User: Which surface of bacterial thymidylate kinase does this 71-residue minibinder cover?

Target sequence: MDKKGFFITFEGIEGCGKSTQVTLLAEAISPFRKVLVTREPGGPPISEAIRTILLNKRFSEMNRVTEVFLYMASRAQHTIQWILPNLEKGNIVICDRYYDSTFAYQGAARDISAEKIRTINNVATTGLKPDVTYIIDVPVEIGLERLHNGTRAEDIDRLESEDIEFHRLVRKGYLHIAKEEPKRVVVIDGKKSIKEIHEDIMKDLKERFNLISGEQE

Starting binder: KIVYIVEMDGEEYVVVLNSNFIRFGSEAEIYQALQDFIEENVDVEDLLNGEPKEYEMEFDGRTYPLRIRLL

Backbone model:
């Protein structure tokens, strides 16, 4: 095995364009490396079952501590069953949301202690960290407008239905994470075009990690 | 590679034909259906002006209106 695995995560509030950028990046890398595209909560069948509980509006009474444990259970199964084995094979893993989501949503917006989240997350991930995390940052009003215009009301999940102030706290939480870990976490201006955002991400991966070998002479 | 943006049922999908990466979960079936639909039904020349064009796709027993444009 000639190449080390590489773990890339995408983060941001709803409507920021994460899935679009994940697909574009996977397409750009896959000619040169094996790529796994996955997401949290979810991934393996057990984690997908947990995702159904987490996102169902029927469970609006969910306690915030229960919410954390369910995210962590999904993450533990996902990390052990899919992420780590792919990284050990030298593959690229691109994951739509990982533990930074828990610090932003449950930490910042639900006011659960970052120290408690870190402790539980270290167990769930066995200490795994993304090599790089791209936060696609948009103003909350833009993200919520994209979400509600593009999604049927019955399909909006339990977290998406929170009020605008919740989502402002989430965005603040993401920006705080970027300040705390500036080597791992890159804030991308999500108001740029799809193509410009993709090019910014590609440039960073090429320059800092030599992940994308361009033979442009 | 030609990159298609597909709006379907309130969601946006980025579709590229002949993808070489592994996508897991229920989304894999939707992406495969969209790739097959585009390959069989979409003439890229109809999209070169950058405007979305409307289509209908049959998937899982339902008819889905699609709006497709080039990135």
């Amino acid at each position: 095995m000639d190449k080390k695995g590489f773990f890339i995560t995408f983060e941001g509030i709803e409507g920021c364009g994460k899935s679009t950028q994940v697909t574009l990046l996977a397409e750009a890398i896959s000619p040169f490396r094996k790529v796994l595209v996955t997401r949290e909560p979810g991934g393996p069948p057990i984690s997908e079952a947990i995702r159904t509980i987490l996102l169902n509006k029927r469970f609006s009474e969910m306690n915030r501590v229960t919410e954390v444990f369910l995210y962590m259970a999904s993450r533990a199964q996902h990390t052990i069953q899919w992420i780590l084995p792919n990284l050990e094979k030298g593959n690229i893993v691109i994951c739509d949301r990982y533990y930074d989501s828990t610090f932003a949503y449950q930490g910042a917006a639900r006011d659960i202690s970052a120290e408690k989240i870190r402790t539980i997350n270290n167990v769930a991930t066995t200490g795994l960290k993304p090599d790089v995390t791209y936060i696609i940052d948009v103003p909350v009003e833009i993200g919520l407008e994209r979400l509600h215009n593009g999604t049927r009301a019955e399909d909006i999940d339990r977290l998406e239905s929170e009020d605008i102030e919740f989502h402002r706290l989430v965005r603040k939480g993401y920006l705080h994470i970027a300040k705390e870990e500036p080597k791992r976490v890159v804030v991308i201006d999500g108001k740029k075009s799809i193509k410009e955002i993709h090019e910014d991400i590609m440039k960073d991966l090429k320059e800092r990690f030599n992940l994308i070998s361009g033979e442009q002479e | 590679k030609i990159v298609y943006i597909v709006e379907m049922d309130g969601e946006e999908y980025v579709v590229v034909l002949n993808s070489n990466f592994i996508r897991f979960g229920s989304e894999a079936e939707i992406y495969q259906a969209l790739q097959d639909f585009i390959e069989e039904n979409v003439d890229v020349e109809d999209l070169l002006n950058g405007e979305p064009k409307e289509y209908e796709m049959e998937f899982d027993g339902r008819t889905y209106p699609l709006r497709i444009r080039l990135l």

Expert: The modelled site runs along the target helix carrying S19, T20, T23, L24 and E27. It extends to the strand from V35 to R39, the loop around T151 and R152, and a helical patch at I194 and K195. All structures and outcomes here are computed, not measured, and real binding may differ.

User: Is binding preserved, improved or reduced following G10D in the binder?

Expert: Reduced, the prediction says. This substitution puts an acidic side chain on a loop glycine. Neither the start nor the variant is placed reliably on the target, so contacts cannot explain the drop.

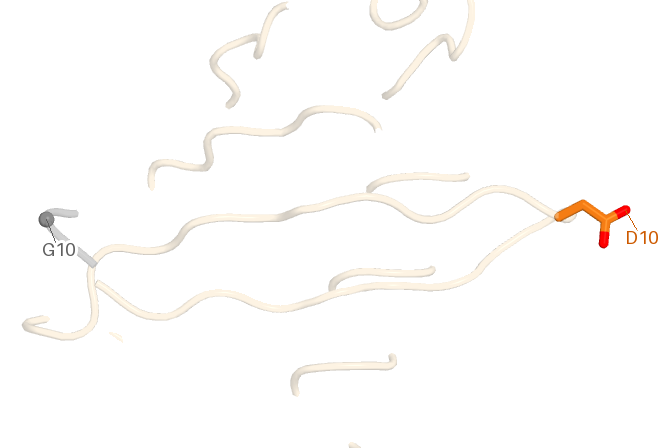
G10D, with the old binder laid onto the new pose and no target residue near enough to draw; close-ups show old side chains in gray, new ones in orange and target residues in blue. The close-ups each come from a single predicted structure, whose polar contacts are dashed; the description keeps to bonds found in a majority of the models.

User: What happens to affinity when R23P is introduced?

Expert: Predicted affinity falls. Proline removes a positive charge and a backbone NH from this binder loop and restricts its shape, but the pose is too uncertain to say which matters.

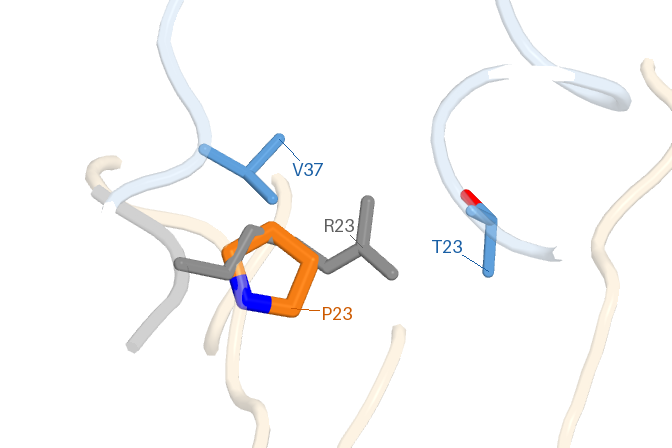
R23P, with target T23 and V37.

User: How does F21K stack up against the start?

Expert: Roughly level in predicted binding, so the start stays. An aromatic loop residue becomes a flexible, positively charged one, and the binder still has no dependable placement.

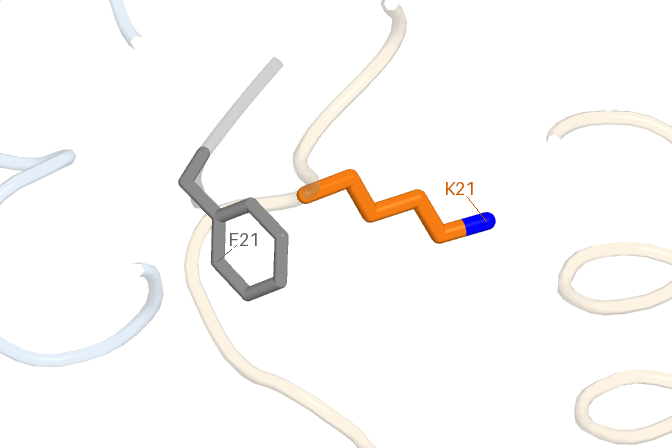
F21K, with the old binder overlaid on the new pose and no target residue in drawing range.

User: Does G10R preserve, improve or reduce binding?

Expert: It reduces predicted binding, again without a trustworthy pose. Both charges now do worse than glycine, which suggests that this loop needs glycine's small size or backbone freedom.

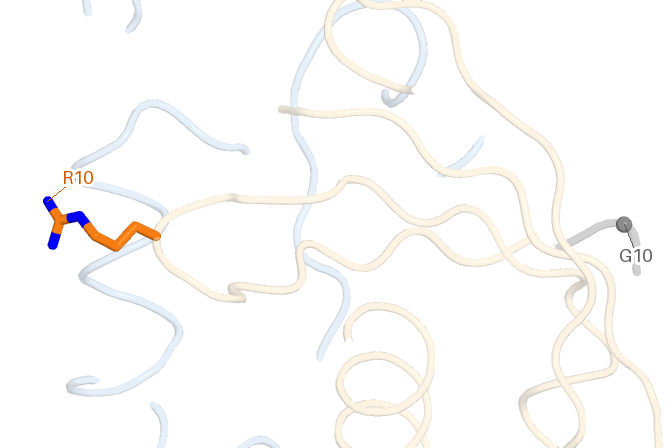
G10R, with the old binder laid onto the new pose and no target residue close enough to show.

User: What does F21D do to affinity?

Expert: Computed affinity falls. Since lysine is tolerated here, aspartate's negative charge or shorter reach may be the trouble, though there are no reliable contacts to check.

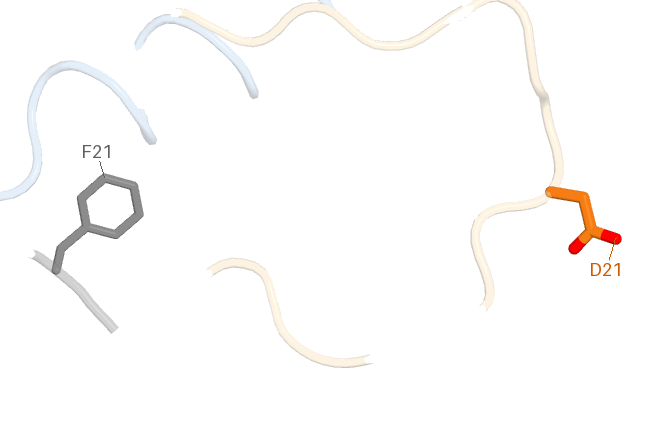
F21D, with the old binder superimposed on the new pose and no target residue near enough to draw.

User: How does R69L compare with the start?

Expert: Behind it, as modelled. A charged residue on the binder's fourth strand becomes hydrophobic, and the uncertain pose leaves the cause open. The start remains the best design so far.

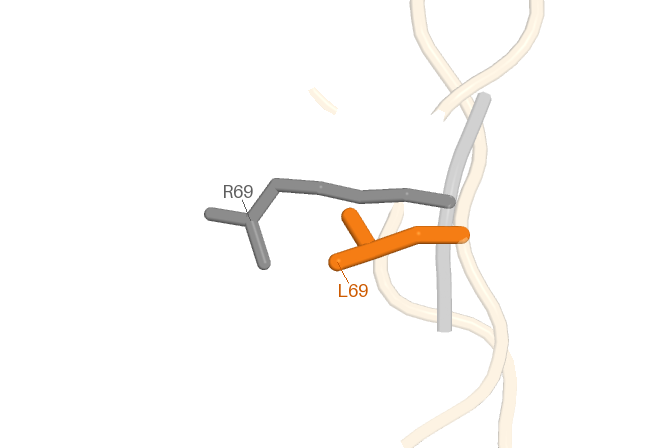
R69L, with the old binder overlaid on the new pose and no target residue within range.

User: Is binding preserved, improved or reduced following V14A?

Expert: Improved, in the prediction. The binder now takes a well-defined pose, with A14 on its second strand resting against target T20, T23 and L24. Branched valine is probably too bulky there, while alanine's methyl group lets the strand lie close to the helix. V14A is carried forward.

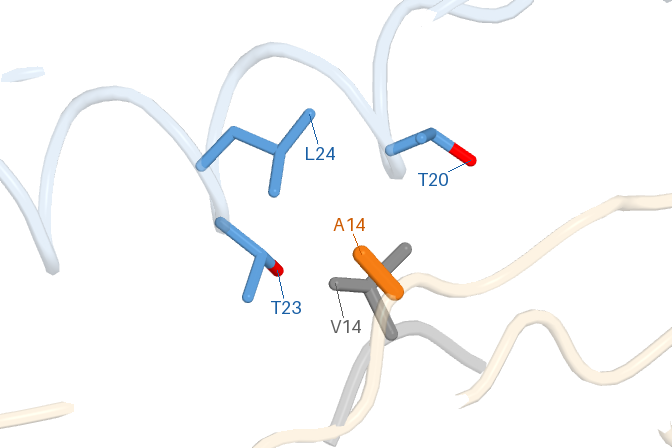
V14A, with target T20, T23 and L24.

User: What happens to affinity when T63D is added?

Expert: Predicted affinity rises. This fourth-strand position hydrogen bonds through its backbone to target R152 both before and after, while binder D9 loses a backbone bond to target G150. Those contacts do not explain the gain, although an acid near the positive R152 may be favorable. The best design so far becomes V14A/T63D.

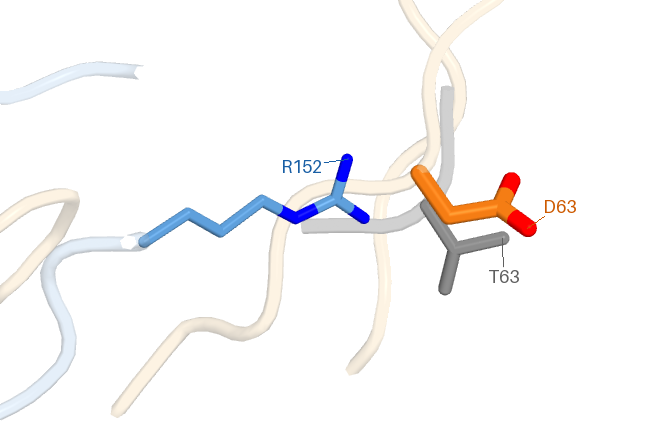
T63D, with target R152.

User: How does the binder's E27L variant stack up against that design?

Expert: Behind it on predicted binding. Binder E27, in the first helix, forms a salt bridge with target R39. Leucine still touches R39 but cannot pair with its charge, a likely reason for the drop. Hydrogen bonds also shift: binder D9, E11 and E12 gain them, while those from binder A14 and R23 to target T23, and from binder F24 to target V37, disappear.

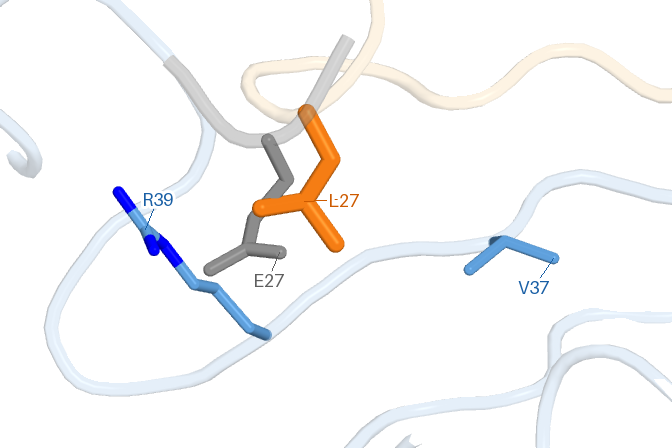
Binder E27L, with target V37 and R39.

User: Does L71Y preserve, improve or reduce binding?

Expert: It reduces modelled binding. The binder's terminal leucine nestles against target L24, I194 and K195. Tyrosine keeps those neighbors and adds a backbone hydrogen bond to K195, but binder V3 loses contact with target L24, and binder G10 loses its bond to target T151. The larger ring may disturb how the binder sits.

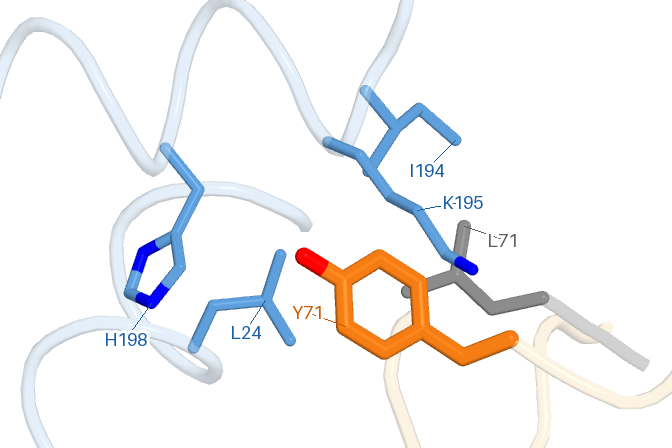
L71Y, with target L24, I194, K195 and H198.

User: What happens to affinity with R69K?

Expert: It is predicted to fall. Arginine only grazes target I194, and lysine makes no lasting target contact, although binder R62 gains a salt bridge with target E154. Leucine and lysine both do worse, so positive charge alone seems insufficient, but the contacts do not show why arginine is preferred.

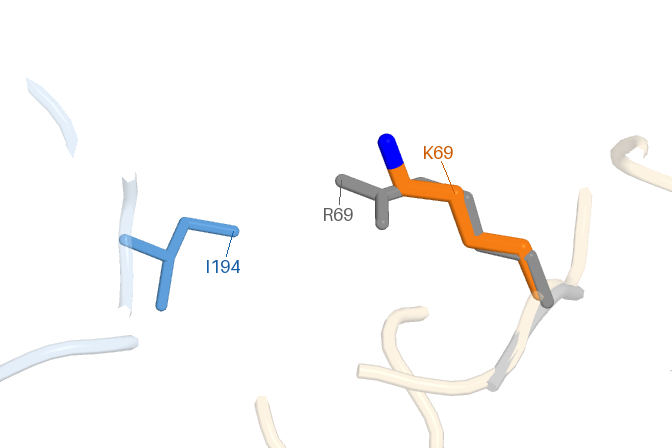
R69K, with target I194.

User: How does F21D fare when made on V14A/T63D?

Expert: Far behind it in the prediction. Binder F21 lies across target T23, A26, E27, V35 and V37, bridging helix and strand. Aspartate stays packed against only A26 and V37 and brings its negative charge near target E27. Binder F24 also loses its backbone bond to V37, and binder E27 its packing against target R39. Because lysine is tolerated in the starting design, charge repulsion probably matters beyond the loss of the ring.

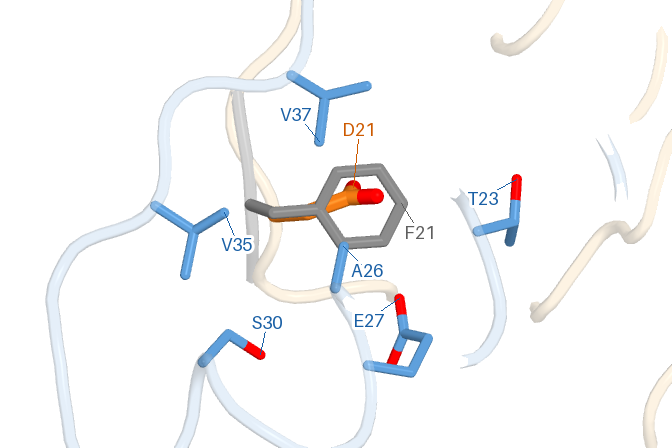
F21D, with target T23, A26, E27, S30, V35 and V37.

User: Is binding preserved, improved or reduced following Y31N?

Expert: Greatly reduced, according to the model. Y31 reaches from the binder's first helix to target T23, whereas the shorter asparagine holds no steady contact. The backbone bond between binder F24 and target V37 goes too, so the ring may help brace this part of the interface.

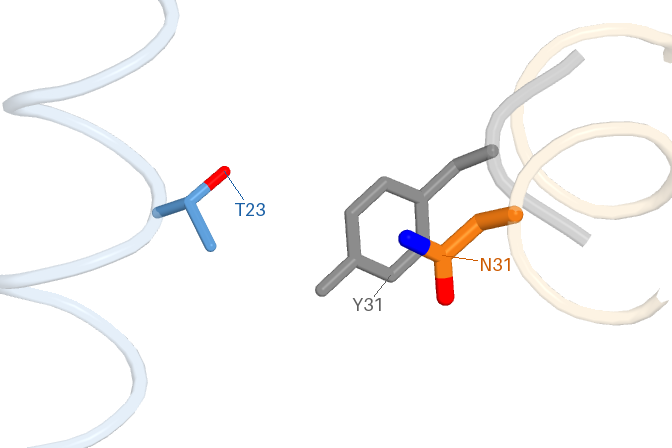
Y31N, with target T23.

User: What happens to affinity when E27W is introduced into the binder?

Expert: Computed affinity falls. Tryptophan spreads over target S19, V22, V37, T38, R39 and D96, but gives up the salt bridge to R39. As with leucine, binder D9 gains a backbone bond to target G150 and binder F24 loses its bond to target V37. Both variants suggest that charge pairing is worth more here than hydrophobic coverage.

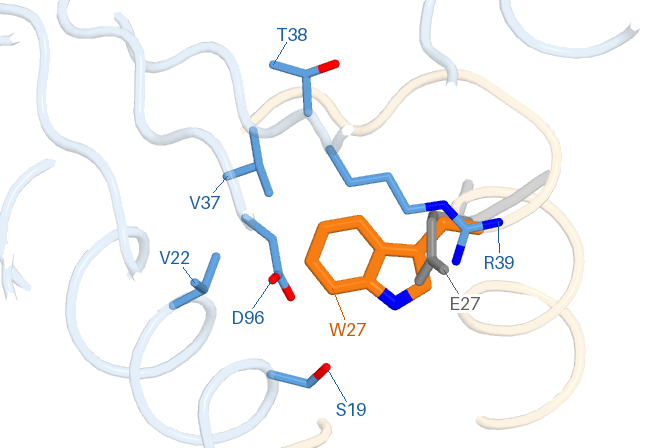
Binder E27W, with target S19, V22, V37, T38, R39 and D96.

User: How does G10E stack up against the best design so far?

Expert: Far behind it on predicted binding. Binder G10 hydrogen bonds through its backbone to target T151, and with glutamate the binder can no longer be placed reliably. Aspartate and arginine also do worse here, so the loop probably needs a shape or close approach that glycine allows.

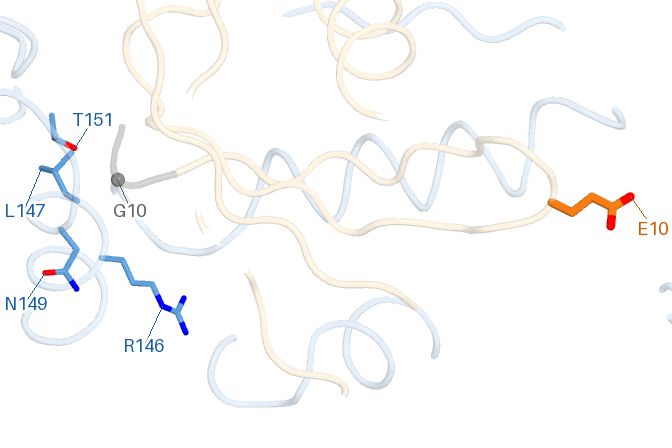
G10E laid onto the earlier design's pose, with target R146, L147, N149 and T151.

User: Does F24G preserve, improve or reduce binding?

Expert: It greatly improves predicted binding. Binder F24, in a loop, leans on target L36 and W82. Glycine gives up that packing but keeps the backbone bond to target V37. Binder S26 gains a backbone hydrogen bond to target E48, binder D9 meets target D155, and binder E12 trades its backbone bond to target T20 for a side-chain one. Binder A14 loses touch with target L24, as does binder Y31 with target T23. Removing the ring plausibly lets the loop and adjoining helix settle into a better fit. F24G is kept.

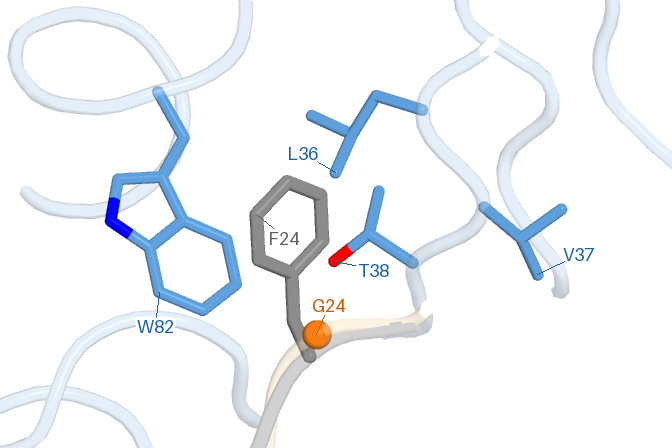
F24G, with target L36, V37, T38 and W82.

User: Which design is best overall?

Expert: V14A/F24G/T63D, which has a confidently modelled interface and is predicted to bind far better than the start.

Its sequence is: KIVYIVEMDGEEYAVVLNSNFIRGGSEAEIYQALQDFIEENVDVEDLLNGEPKEYEMEFDGRDYPLRIRLL

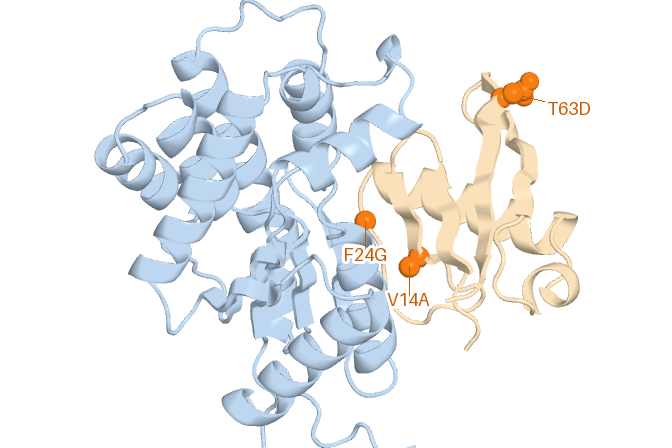
The whole final complex, with the target in pale blue, the binder in pale orange and the side chains that differ from the start as orange spheres.

User: What does this target want from a binder?

Expert: The predictions favor small residues where the binder comes close: alanine at 14 against target T20 and T23, glycine at 10 beside target G150, and glycine at 24. Binder G24 and I22 bond backbone to backbone with the target strand, both at V37 and I22 also at V35.

Around them, the predictions favor hydrophobic side chains of fitting size. Binder F21 spans target A26, E27, V35 and V37, and binder L71 covers target L24, I194 and K195. Among polar contacts, binder E27 pairs with target R39, binder S26 bonds to target R39 and E48, and binder R62 pairs with target E154 and D155, though S26 and R62 are untested by substitution. Aspartate is preferred to threonine at binder 63, near target R152. Binder Y31, R23 and R69 outperform the replacements tried, for less certain reasons.

The changes to avoid in the binder, as modelled, are a charged side chain at 10, an acid at 21, proline at 23, extra bulk at 14, 24 or 71, and a hydrophobic replacement for the glutamate at 27, even one that touches more of the target.